# Shaping a minibinder against arabinose-5-phosphate isomerase

Let's begin with the surface our binder covers. It lies on arabinose-5-phosphate isomerase from Candidatus Planktophila dulcis, and it is mostly helical, with a few loop residues. Leucines make up much of it, interspersed with charged side chains.

Here is the target, possibly just one domain of the enzyme: MSNNQTVESRALPLSNVPVIQLDASLKKALDKMTEHRLGIALIVGSDNKLVGVLTDGDLRRLLLGHQSPLPELLITPAINFGTRTPSVILASASVTEAATVMAQKEIWDLPVVDGSGKLIGLVHRHNLN

And here is our starting minibinder, 63 residues long: QELSAEEREILGFLIDVLRIVYEANGRDPELFERLRRNMQKQISGYSEEFREEFERQVRRLLQ

The predicted pose of the binder on its target:
């Protein structure tokens, strides 16, 4: 078995993952996550650089924690409930490296970026075998 | 009797969040019930029709 496959070769392309702009509402994030059947939305700026993520874990914490009025949640930017410091992996990294990071951090989804921080795709844990 | 457009949007939001979290966590029944209970608390001020429709859609998620 070759272990020299790059993350880019196994990543889901952006057309198949939930990608939203920085100012997109929580509702927009959920629509995208539903459309793509993924528990993560990737948040980018106008330069297509990754700014943050919103995960199903963030949604769980939102609902089990503070009790904000429901209509306000719908229109609030998704980034307000996510993280601006997501773990990432370089597109040029090996699949083995990505699997190690995901195991160490106990995460199922790992955004893929290039050297400038532009979003390239997403590695989902089951796509790594 | 009939839900308003705003009420339908809010209901859809709650069901989408519940489904996303449920599916992403291996359809864990204890987590599902915690979220359901919390959502029931949040909608206690909504109409009886809204709360009944919420429960109907929750049951559909479990099927």
């Amino acid at each position: 078995m070759s272990n020299n496959q790059t993350v880019e070769s196994r990543a889901l392309p952006l057309s198949n993952v939930p990608v939203i702009q920085l100012d997109a509402s929580l509702k927009k994030a959920l629509d995208k996550m539903t459309e793509h059947r993924l528990g993560i939305a990737l948040i980018v700026g106008s330069d297509n650089k990754l700014v943050g993520v919103l995960t199903d874990g963030d949604l769980r914490r939102l609902l089990l924690g503070h009790q904000s009025p429901l209509p306000e949640l719908l229109i609030t930017p998704a980034i307000n409930f996510g993280t601006r410091t997501p773990s990432v992996i370089l597109a040029s990294a090996s699949v083995t490296e990505a699997a190690t990071v995901m195991a160490q951090k106990e995460i199922w989804d790992l955004p893929v970026v290039d050297g400038s921080g532009k979003l390239i795709g997403l590695v989902h844990r089951h796509n790594l075998n | 009797q009939e839900l308003s457009a705003e009420e339908r949007e809010i209901l859809g939001f709650l069901i989408d969040v519940l489904r996303i979290v449920y599916e992403a966590n291996g359809r864990d029944p204890e987590l599902f019930e915690r979220l359901r209970r919390n959502m029931q608390k949040q909608i206690s001020g909504y109409s009886e029709e809204f709360r009944e429709e919420f429960e109907r859609q929750v049951r559909r998620l479990l099927q």

Every structure and every verdict on binding that follows comes from computation, and none from experiment.

The binder meets the target mainly through its first two helices. In each round, a script mutates the best design so far, which we'll call the template, and we compare the result with it. Mutations are always in the binder.

## 1. Ile10Tyr + Arg19Ser + Gln42Ile

Ile10Tyr + Arg19Ser + Gln42Ile comes out behind in the prediction. On the first helix, Tyr10 keeps the target's Pro71 but loses Leu70, and Ser19 gives up a faint contact with Thr34. On the second, position 42 trades the target's Gln67 and Leu70 for His66. The binder's Leu14 and Tyr46 also leave Leu70. Uncovering that leucine may be the cost, though we can't blame any one mutation.

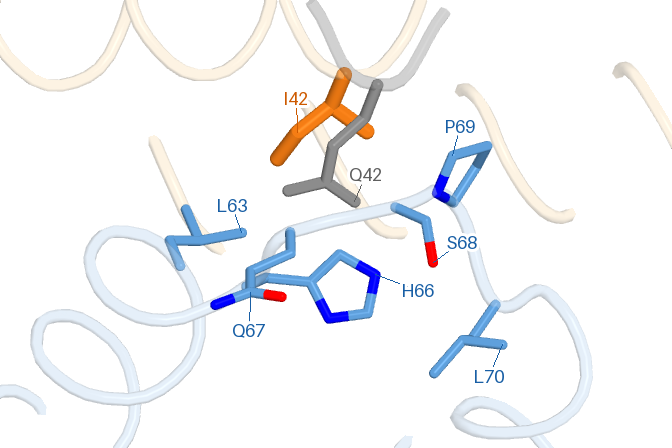
Gln42Ile near the target's His66, Gln67 and Leu70, with the old side chain gray, the new one orange and target residues blue. Only one of the repeated predictions is pictured each time, with dashes for its possible hydrogen bonds; the text counts only contacts that most of the models share.

## 2. Gln42Gly

With Gln42Gly alone, the prediction again puts us behind the template. Glycine has no side chain to lay against the target's Gln67 and Leu70, and it also tends to destabilize helices. Either could matter. We keep the glutamine.

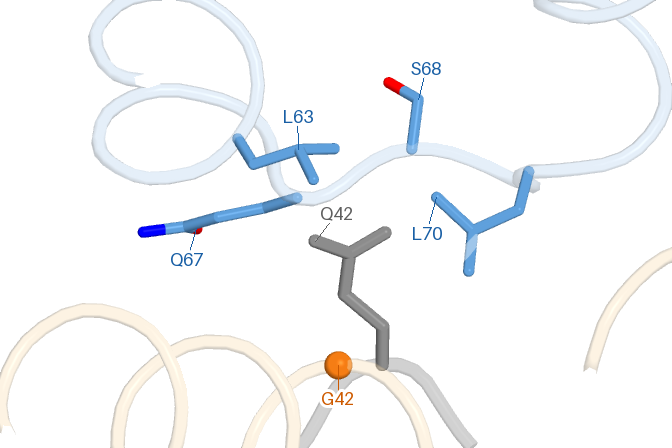
Gln42Gly, shown with the target's Gln67 and Leu70.

## 3. Arg34Tyr

Arg34Tyr comes out level in the prediction. On the second helix, the arginine only grazes the target's Leu64, whereas the tyrosine rests against it. A fuller contact evidently need not make a better design, and the template stays.

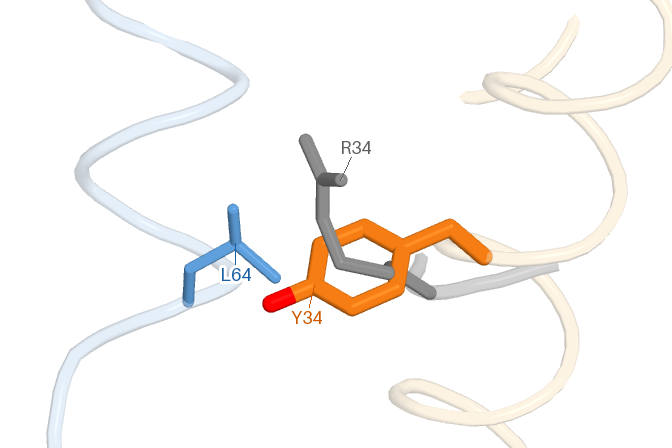
Arg34Tyr beside the target's Leu64.

## 4. Asn25Ala

For Asn25Ala, the predicted result is a tie. Alanine cannot make the asparagine's hydrogen bond to the target's Asp56, while the binder's Val21 picks up the target's Arg60. Perhaps the bond is worth little, since water can satisfy these polar groups too. Asn25 remains.

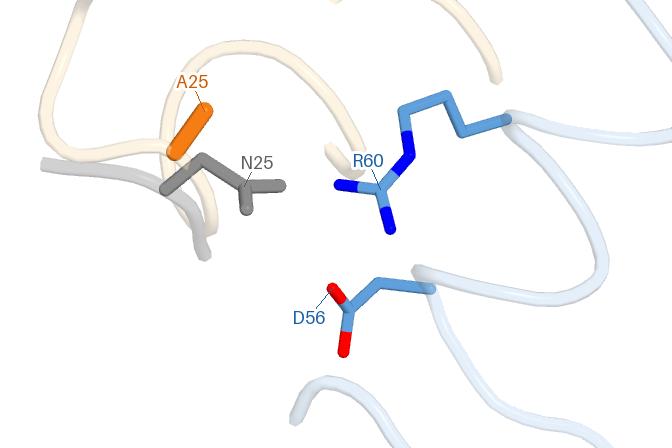
Asn25Ala with the target's Asp56 and Arg60.

## 5. Glu6Lys + Leu14Ile + Arg19Glu

Glu6Lys + Leu14Ile + Arg19Glu finishes about even in the prediction and isn't kept. All three sit on the first helix. The charge reversals at 6 and 19 remove only glancing contacts with the target's Pro71 and Thr34, and Ile14 still reaches Leu70. The hydrogen bond from the binder's Asn25 disappears here too, again with no net penalty.

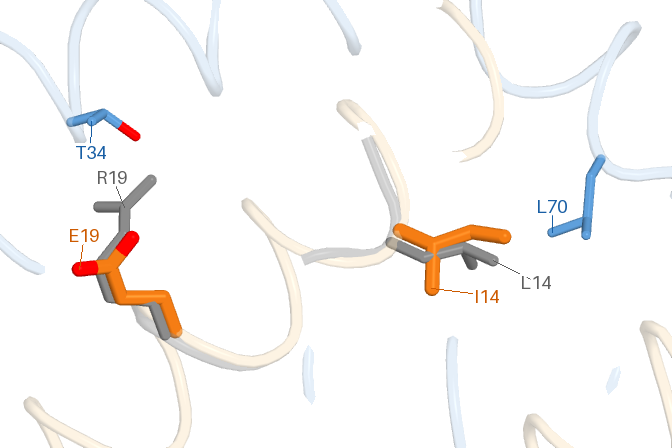
Leu14Ile and Arg19Glu, with the target's Leu70 and Thr34.

## 6. Ile10Met + Phe13Ile + Arg19Ser

Ile10Met + Phe13Ile + Arg19Ser falls far behind in the prediction. Phe13, on the first helix, nestles among the target's Leu26, Leu30, Leu73 and Leu74. The shorter isoleucine keeps only Leu74 of these and leans on Lys27. Met10 adds the target's Leu74 to its neighbors, and Ser19 leaves Thr34. I suspect the missing ring, but this combination cannot isolate it.

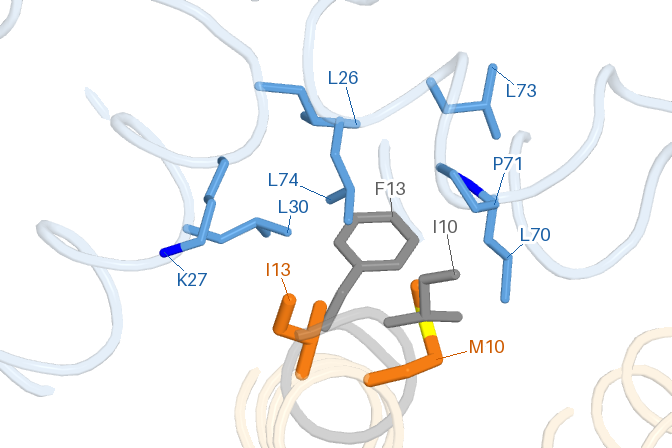
Phe13Ile and Ile10Met among the target's Leu26, Leu30, Leu70, Pro71 and Leu74.

## 7. Leu31Phe

The prediction places Leu31Phe a long way behind. Both side chains lie against the target's Arg60 from the second helix. With the ring there, the binder's Val21 shifts from the target's Asp56 to Leu59 and Arg60, and Asn25 loses its hydrogen bond. Round 5 tolerated those same shifts, so the contacts don't explain the drop. The ring may simply be too bulky.

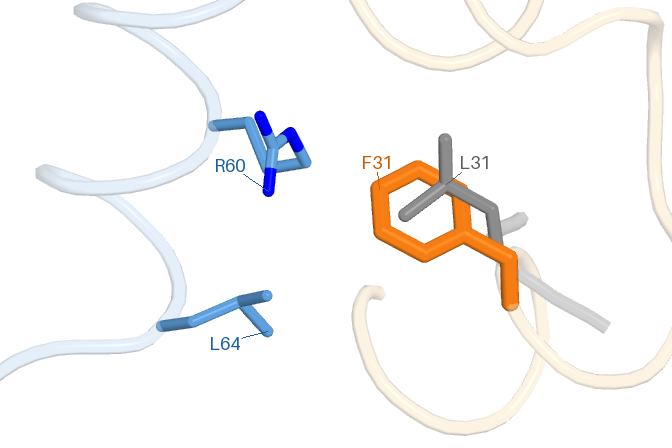
Leu31Phe next to the target's Arg60 and Leu64.

## 8. Phe13Trp

Phe13Trp also comes out far behind in the prediction. Tryptophan keeps the target's Leu30 and Leu74 and reaches Leu70, but loses Leu26 and Leu73. The binder's Ile20 also lets go of the target's Leu30, and a new salt bridge from Glu9 to the target's Lys27 doesn't rescue the design. The larger ring probably cannot seat itself where phenylalanine does.

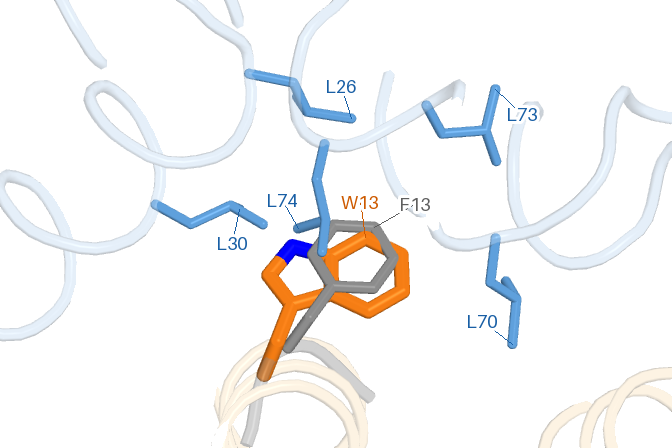
Phe13Trp with the target's Leu26, Leu30, Leu70, Leu73 and Leu74.

## 9. Leu14Phe

Leu14Phe trails the template in the prediction. The ring meets the target's Leu63 in place of Leu70, and next door the binder's Phe13 loses the target's Leu26 and Leu73. A salt bridge appears between the binder's Glu23 and the target's Arg37, but we keep Leu14.

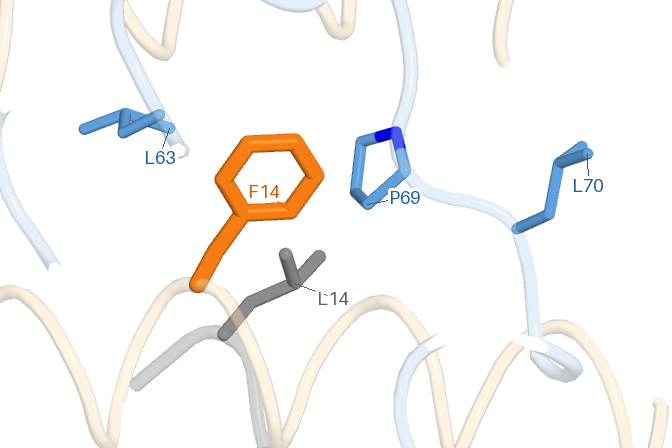
Leu14Phe near the target's Leu63 and Leu70.

## 10. Leu14Tyr

Leu14Tyr draws level in the prediction, so the template stands. Tyrosine also leaves the target's Leu70, and it only brushes Leu63. The binder's Phe13 suffers the same losses as last round, although it now gains the target's Leu63. Those losses alone therefore can't account for Leu14Phe, and the contacts don't clearly separate the two rings.

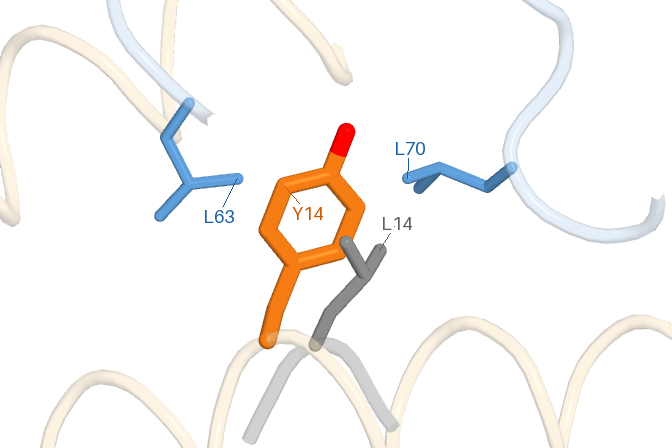
Leu14Tyr near the target's Leu63 and Leu70.

## 11. Glu9Arg

Glu9Arg comes out neither ahead nor behind in the prediction. The glutamate, early in the first helix, lies against the target's Lys27 and Leu74, while arginine just skims Leu74. Even reversing the charge beside a lysine makes little difference, suggesting a forgiving position. Glu9 stays.

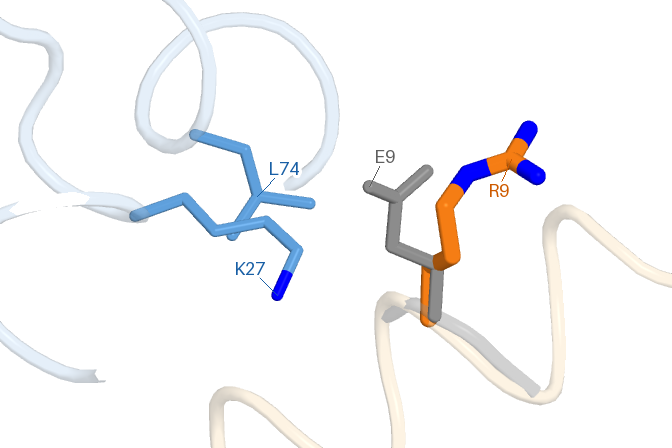
Glu9Arg with the target's Lys27 and Leu74.

## 12. Leu31Ile

Leu31Ile comes out ahead in the prediction and becomes the template. Isoleucine actually touches the target's Arg60 less than leucine does. Meanwhile the binder's Leu35 gains the target's Leu63, and Tyr46 loses Leu70, but both shifts also occur in rounds that bring no gain. Taken with Leu31Phe, this suggests that a compact side chain here lets the binder settle better.

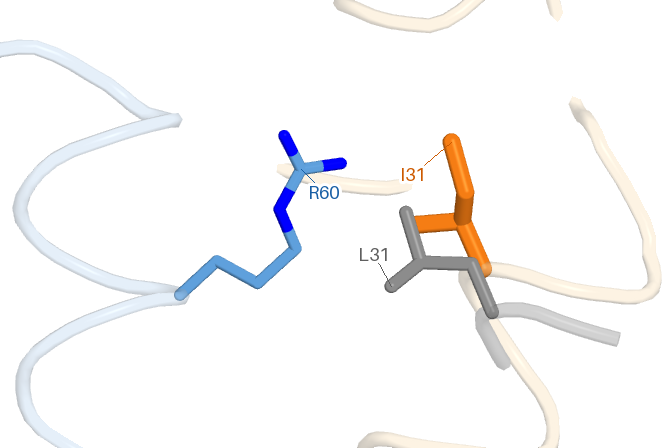
Leu31Ile beside the target's Arg60.

## 13. Ala24Gln

With Ala24Gln, we move ahead in the prediction, and we carry it forward. Alanine, late in the first helix, touches only the target's Asp56. Glutamine keeps that contact, extends along the loop at Leu38 and Gly39, and hydrogen bonds to the backbone of Arg37. Its length and amide tip seem well suited to a loop that offers both surface and polar backbone atoms.

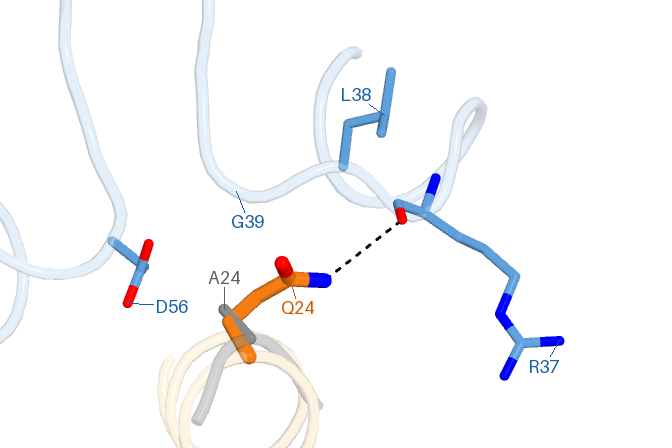
Ala24Gln with the target's Arg37, Leu38, Gly39 and Asp56.

## 14. Val17Ala + Ile20Leu + Val21Ile

Val17Ala + Ile20Leu + Val21Ile pulls ahead in the prediction and is our new template. Along the first helix, Ala17 draws back from the target's Leu30 and Leu63 to a light touch. Leu20 holds Met33 and regains Leu30, which Ile20 let go last round. Ile21 keeps the target's Arg60 and trades Asp56 for Leu59, a more natural partner for a hydrocarbon. Redistributing the bulk may improve the fit, but the credit belongs to the set.

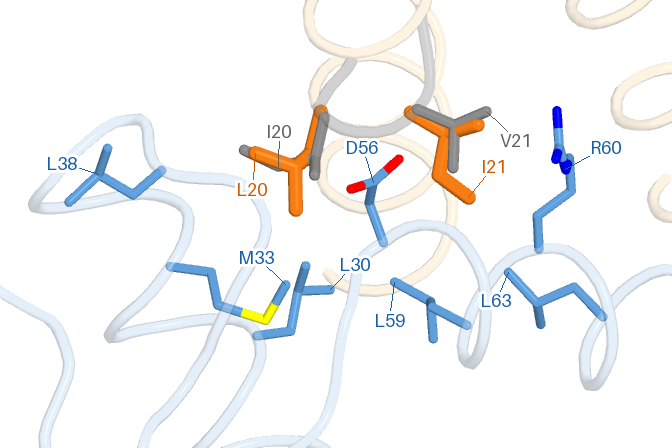
Ile20Leu and Val21Ile facing the target's Leu30, Met33, Asp56, Leu59 and Arg60.

## 15. Glu23Lys

The prediction leaves Glu23Lys about level, and we don't adopt it. The glutamate, on the first helix, has no lasting target contact, and lysine merely grazes the target's Arg37. Notice that the binder's Gln24 loses its hydrogen bonds to the backbone of the target's Arg37 and Gly39. Its benefit may thus owe something to filling space.

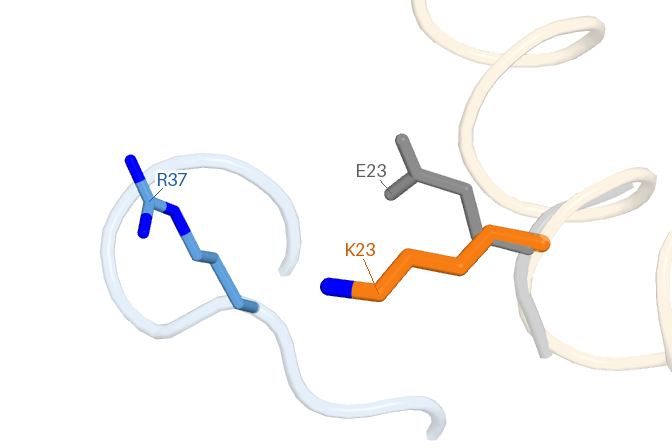
Glu23Lys near the target's Arg37.

## 16. Ile21Phe

Ile21Phe lands far behind in the prediction. The ring retains the target's Arg60 but loses Leu59, and the binder's Leu20 now meets the target's Asp56. A space that accepts valine or isoleucine is probably too tight for phenylalanine, so Ile21 stays.

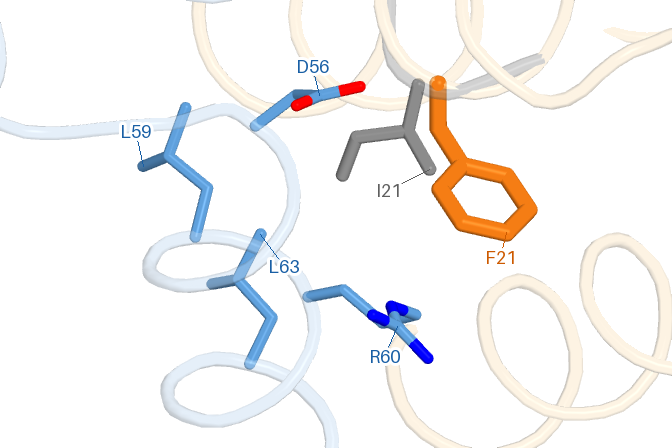
Ile21Phe among the target's Asp56, Leu59, Arg60 and Leu63.

## 17. Glu9Ser

Glu9Ser ties with the template in the prediction and is set aside. The small serine makes only slight contact with the target's Lys27 and Leu74. Since negative, positive and neutral side chains fare alike here, the position appears to contribute little.

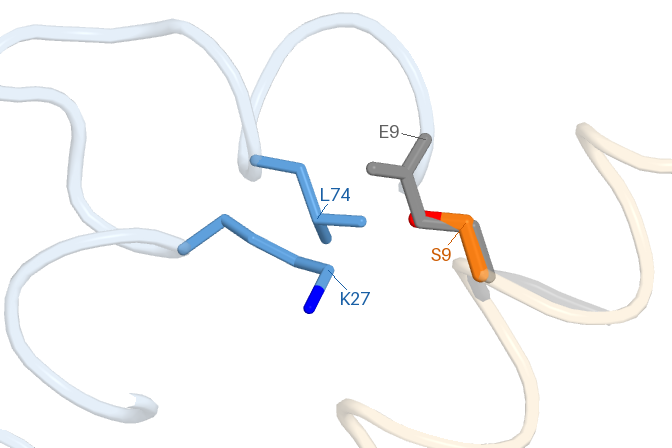
Glu9Ser with the target's Lys27 and Leu74.

## 18. Phe13Gln

Phe13Gln comes out far behind in the prediction, and we keep the ring. Glutamine still touches the target's Lys27, Leu30 and Leu74, and even hydrogen bonds to Asp31, but it loses Leu26. The binder's Ile10 and Leu20 also lose the target's Leu70 and Leu30, respectively. A polar amide is likely a poor substitute among leucines.

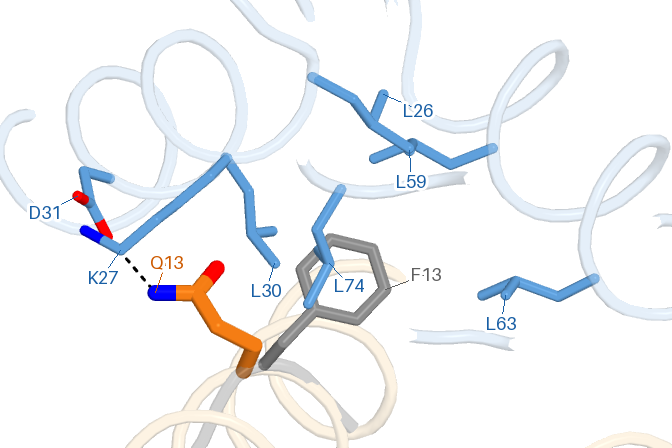
Phe13Gln with the target's Leu26, Lys27, Leu30, Asp31 and Leu74.

## What this target wants

Our best design comes from round 14 and carries Val17Ala + Ile20Leu + Val21Ile + Ala24Gln + Leu31Ile. It comes out far ahead of the start in the prediction, with a confidently modelled interface.

Its sequence is: QELSAEEREILGFLIDALRLIYEQNGRDPEIFERLRRNMQKQISGYSEEFREEFERQVRRLLQ

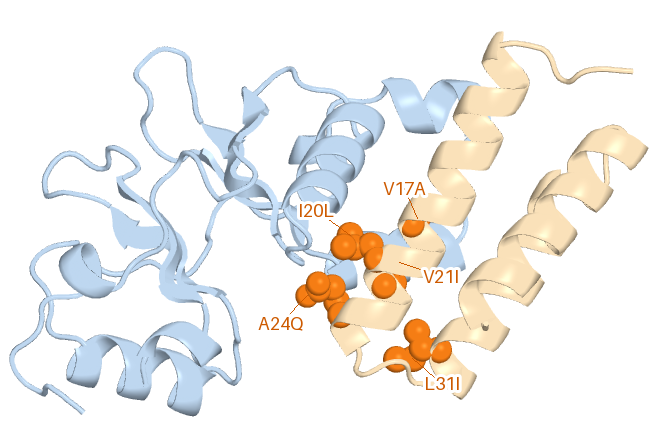
The final complex, with the target pale blue, the binder pale orange and the side chains that differ from the start as orange spheres.

So what do the predictions favor? Above all, they favor phenylalanine at binder position 13, against the target's Leu26, Leu30 and Leu74. Every design that replaces it falls far behind, and every time the contact with Leu26 goes too. Around the target's Leu70, they support keeping the binder's Ile10, Leu14 and Gln42, with the most direct evidence for the glutamine.

Farther along, they favor the binder's Ala17, Leu20 and Ile21 as a set, facing the target's Leu30, Met33, Leu59 and Arg60. They prefer glutamine at 24, reaching the target's loop from Arg37 to Gly39, and isoleucine at 31, near its Arg60.

They argue against phenylalanine at binder positions 14, 21 and 31, and glycine at 42, while charge changes at 9 and 23 make little difference. In these models, the target wants closely fitted hydrophobic side chains over its leucines and a longer polar one at its loop.